Shaping a nanobody against a bacterial sulfur carrier

The nanobody covered a mostly helical surface on the sulfur carrier subunit of bacterial molybdopterin synthase. Small nonpolar side chains formed the middle of this patch, with charged residues around them. Every structure and outcome here was computed, with no measured affinity behind it.

Target sequence: MRVRYFAWLRSRLNRAEEAVAPPPGVTTLNGLIDYLATLSPGHAAVFEDRSVIRAAINQVFADLDASFAPGDEVAFFPPVTGG

Starting nanobody: QVQLVESGGGSVQPGESLRLSCQASGRSVSEYSMAWYRQAPGKQRELVARISRTGRIIYGDSAWGRFTISRDNTRNTVYLQMTSLNVEDTAVYYCNGVRLNYDDSDKIYNYWGRGTQVTVSS

Numbering runs sequentially along each chain, without an antibody scheme. The binder's CDR3 loop lay across target S11, R12, P41, A45 and V46, its CDR2 met target A44 and E48, and its framework touched target T38 and P41. Each step made replacements in the best design so far, called the reference, and was compared with it. Replacements always name binder residues.

In step 1, R50G with N101D was predicted to make the binder hold the target far less tightly. Binder R50 had rested against target A44, and binder N101 had made a backbone hydrogen bond to target R12. The variant had no reliable pose, so the cost of removing a long side chain could not be separated from that of adding a charge.

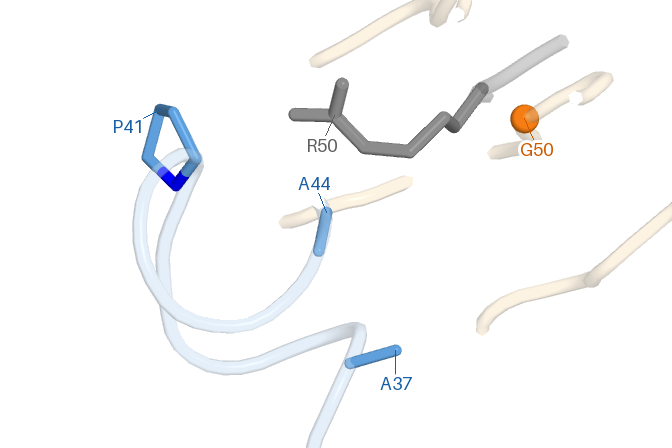
R50G near target A37, P41 and A44, with the old side chain gray, the new one orange and target residues blue. Each close-up shows one of several predicted models, with close polar atoms joined by dashes; the text counts only contacts that most of the models share.

Step 2 examined R50K and S52G, and the prediction was greatly reduced binding. Lysine kept the charge of the arginine beside target A44, while glycine removed the side chain touching target E48. Keeping that charge was evidently not enough in this pair, which could not be placed with confidence.

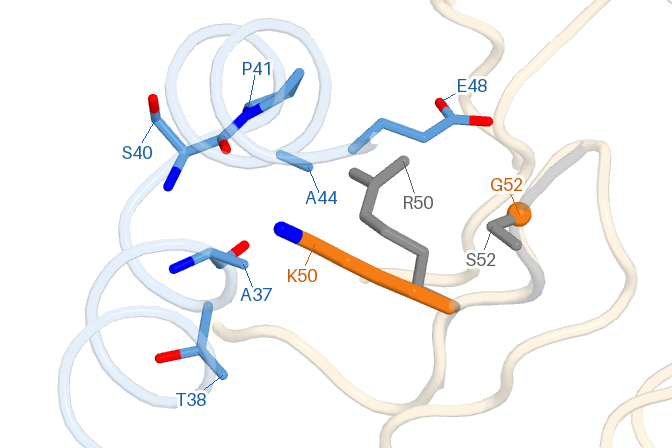
R50K and S52G laid onto the earlier pose, near target A44 and E48.

Introducing S105D and D106G in step 3 lowered predicted affinity sharply. In CDR3, S105 had made a backbone hydrogen bond to target R12, and D106 had hydrogen-bonded to target S11. Moving the acid along the loop and adding a flexible glycine may have unsettled it, but no dependable pose showed this.

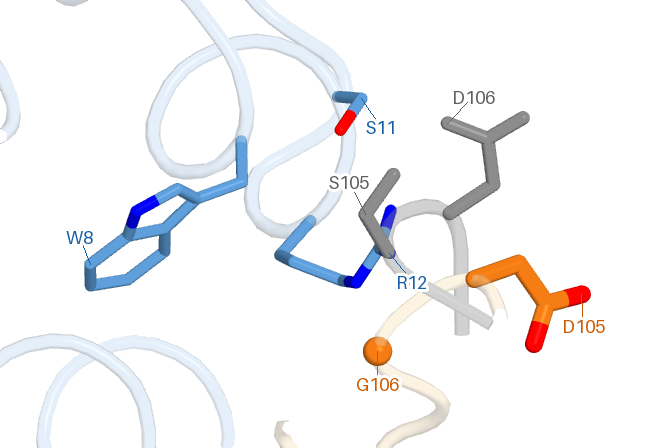
S105D and D106G near target W8, S11 and R12.

In step 4, V98I with S105D made the modelled grip much weaker. Binder V98 had sat against target P41 and A45, where room for an extra carbon may have been scarce. However, S105D also appeared in the previous step and could have been responsible, and the pose was again uncertain.

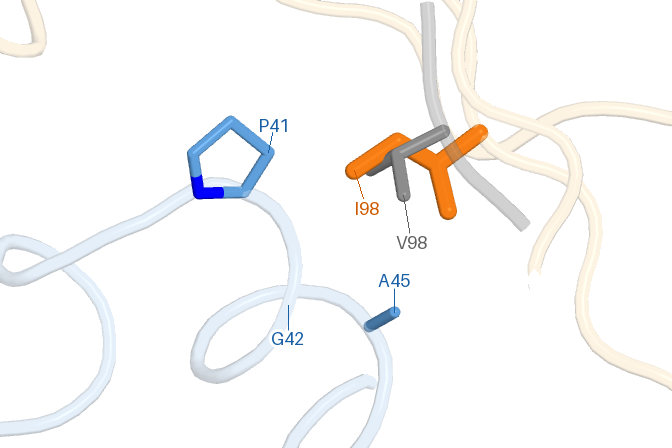
V98I near target P41, G42 and A45.

For I58F and L100I, step 5, the prediction was reduced binding. Phenylalanine in CDR2 leaned on target D34 and A37, which isoleucine had only grazed. In CDR3, I100 kept target R12 and A45 but lost V46, perhaps because it branches closer to the backbone than leucine. Binder S52 also lost target E48, and binder K107 its backbone bond to target R12.

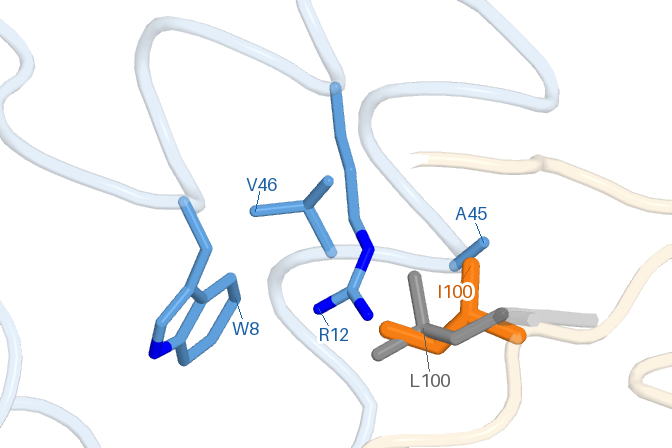
L100I near target W8, R12, A45 and V46.

Introducing S52M and I58L in step 6 raised predicted affinity, and this design became the reference. Leucine settled against target D34, A37 and T38, while methionine maintained the contact with target E48. Binder T54 gained a backbone hydrogen bond to E48, although binder R53 lost its salt bridge there. Fuller packing by CDR2 plausibly outweighed that loss, though neither replacement was tested alone.

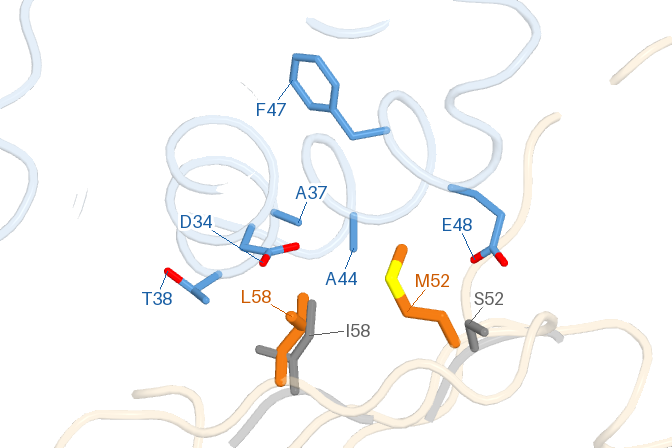
I58L and S52M near target D34, A37, T38, A44 and E48.

In step 7, V98M with Y102W was predicted to loosen binding greatly. Both enlarged CDR3 side chains: the valine had fitted against target P41 and A45, and the tyrosine had merely brushed target R12. Crowding was possible, but there was no trustworthy pose in which to check.

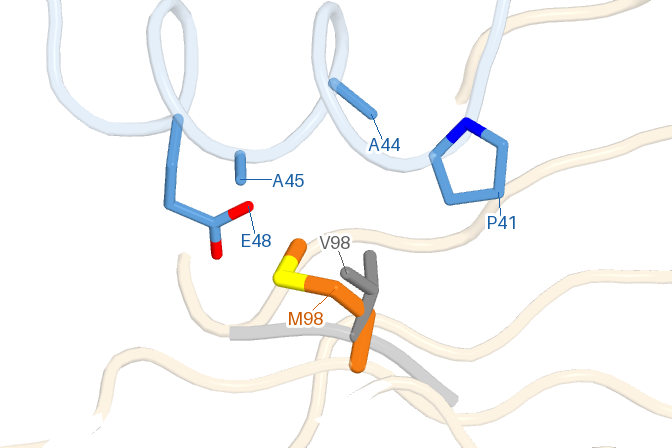
V98M near target P41, A44, A45 and E48.

Step 8 examined L58T and V98G, for which computed binding fell steeply. Both removed nonpolar bulk, one beside target D34, A37 and T38, the other beside target P41 and A45. The model found no convincing placement, possibly because two packing sites were depleted together.

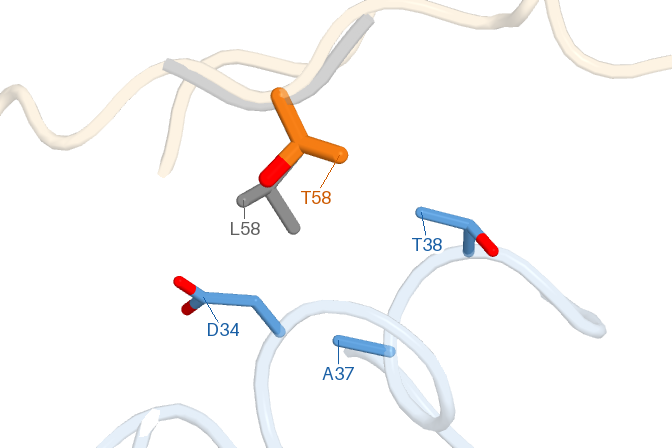
L58T laid onto the earlier pose, near target D34, A37 and T38.

Introducing S33R and N110S in step 9 greatly lowered expected affinity. Binder S33, in CDR1, had lightly touched target A44 and E48, and binder N110 had lain against target P41. Arginine might pair with a glutamate, but it needs much more space than serine. The pose was too uncertain to settle the cause.

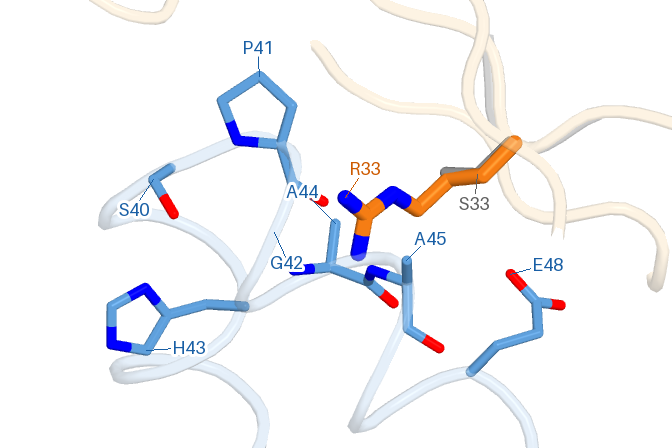
S33R laid onto the earlier pose, near target P41, A44, A45 and E48.

In step 10, R53F with S105F left the predicted hold far weaker. Binder R53 had lain against target E48 and made a backbone hydrogen bond to it, and binder S105 had a similar bond to target R12. Aromatic rings may have suited these charged surroundings poorly, though no reliable pose emerged.

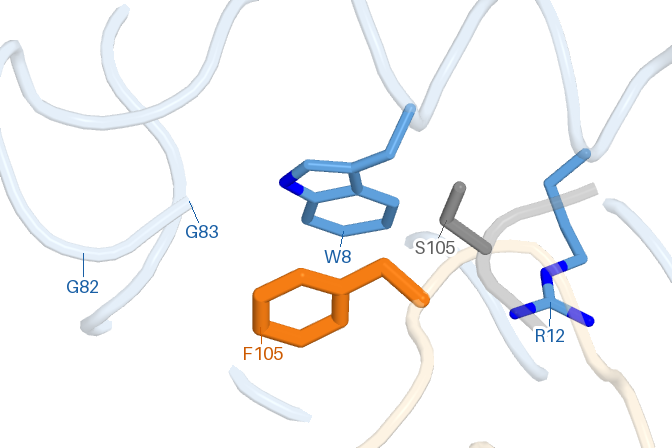
S105F near target W8, R12, G82 and G83.

For T54A and D106T, step 11, the prediction was enhanced binding, and the variant became the reference. Alanine kept the backbone hydrogen bond to target E48, which needs no particular side chain. Threonine still touched target S11 but lacked the aspartate's hydrogen bond. Binder M52 gained contact with target A44, while binder S105 lost its bond to target R12. These mixed changes did not clearly explain the gain.

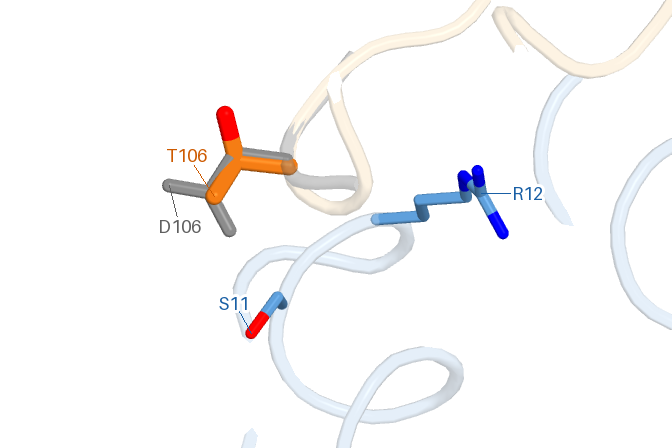
D106T near target S11 and R12.

Introducing T106Q and N110V in step 12 lowered modelled affinity greatly. Glutamine traded target S11 for packing and a backbone hydrogen bond with target R12, and valine stayed against target P41. Binder I108 gained target G42 and A45, but binder L100 lost target A45 and V46, and binder N96 lost P41. The new contacts apparently could not make up for this central packing.

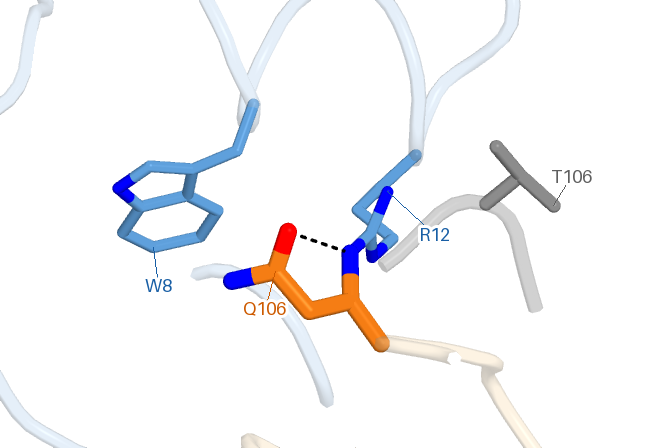
T106Q near target W8 and R12, with the old binder laid onto the new pose.

In step 13, R56Q with T106L made the binder grip less tightly in the prediction. In the reference, binder R56 formed a salt bridge with target D34 while lying against the like-charged target R50. Glutamine removed that repulsion but kept only a hydrogen bond to D34. Leucine reached target W8 and made a backbone bond to target R12, yet binder N101 and K107 lost theirs, suggesting that CDR3 had shifted.

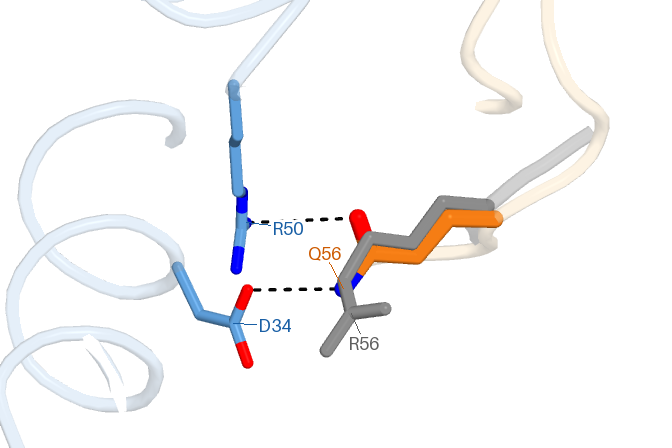
R56Q near target D34 and R50.

Step 14 examined A54G and L100V, and the computed result was reduced binding. Glycine preserved the backbone bond to target E48. Valine, like isoleucine earlier, touched target R12 and A45 but missed V46. Binder K107 again lost its bond to R12, although binder S105 regained one and I108 added packing. The repetition suggested that leucine's reach mattered, though each test included another replacement.

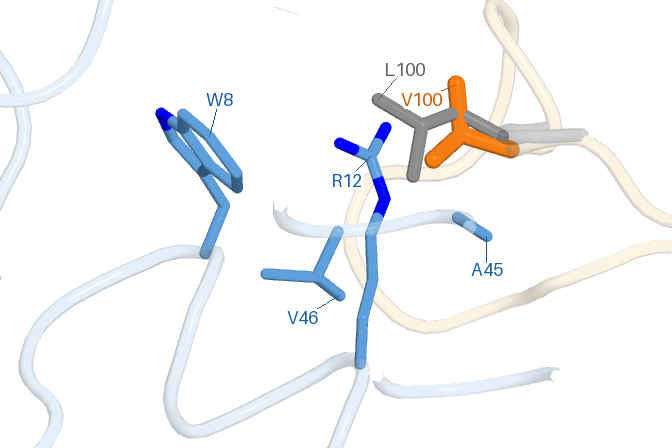
L100V near target W8, R12, A45 and V46.

Introducing T106Y and I108W in step 15 lowered predicted affinity. Tyrosine left target S11 for W8, and tryptophan spread from target R12 onto P41 and G42. Binder L100 and Y102 also reached W8, but L100 lost target V46, and binder N101 and K107 lost their backbone bonds to R12. The large rings seemed to gain surface at the expense of the loop's fit.

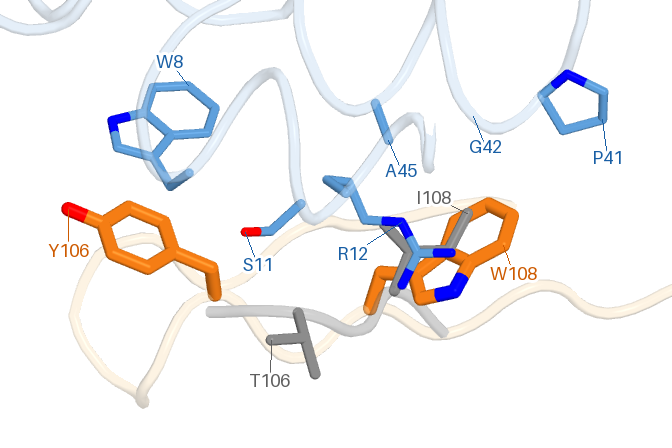
I108W and T106Y near target W8, S11, R12, P41 and G42.

In step 16, M52Y with L58S was predicted to weaken the hold greatly. Tyrosine kept target E48 but lost A44, and serine made no lasting contact where leucine had covered target D34, A37 and T38. Binder R53 recovered its salt bridge, but binder A54 lost its bond to E48 and binder R56 its bridge to D34. CDR2 had probably lost its nonpolar support.

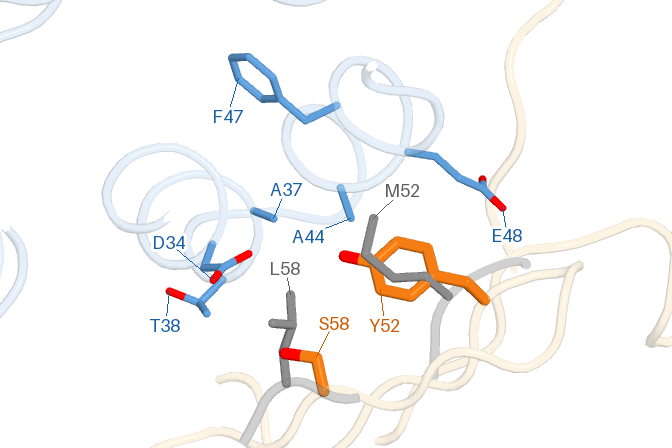
M52Y and L58S near target D34, A37, T38, A44 and E48.

The best design overall came from step 11 and carried S52M, T54A, I58L and D106T. It had a confidently modelled interface and was predicted to bind far better than the start.

Final nanobody: QVQLVESGGGSVQPGESLRLSCQASGRSVSEYSMAWYRQAPGKQRELVARIMRAGRILYGDSAWGRFTISRDNTRNTVYLQMTSLNVEDTAVYYCNGVRLNYDDSTKIYNYWGRGTQVTVSS

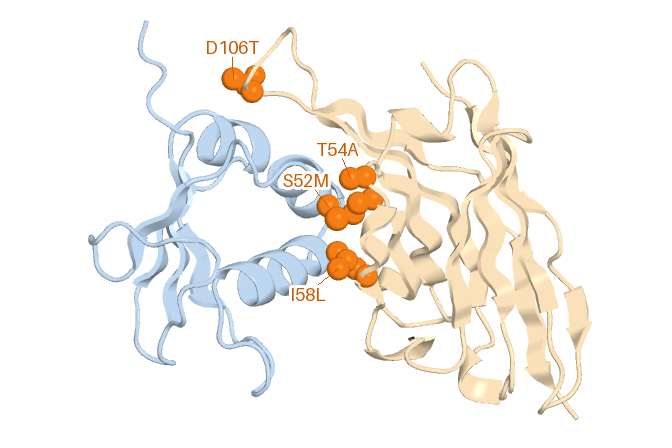
The final complex, with the target pale blue, the binder pale orange and side chains that differ from the start as orange spheres.

Because replacements came in pairs, the preferences at single positions remained inferences. In CDR2, the predictions favored medium-sized nonpolar side chains: leucine at 58 against target D34, A37 and T38, and methionine at 52 against target A44 and E48. They also favored keeping binder R50 against target A44, binder R56 paired with target D34, and backbone bonds from binder 53 and 54 to target E48, with alanine sufficing at 54.

In CDR3, they favored valine at 98 against target P41 and A45, leucine at 100 reaching target V46, compact threonine at 106 beside target S11, and backbone bonds from binder N101 and K107 to target R12. Binder Y37, N96, N110 and W112 completed the cover of target P41. The changes to avoid were small polar residues at 58, resizing 98, early branching at 100, and bulky CDR3 side chains that reached target W8 while disturbing the bonds to R12.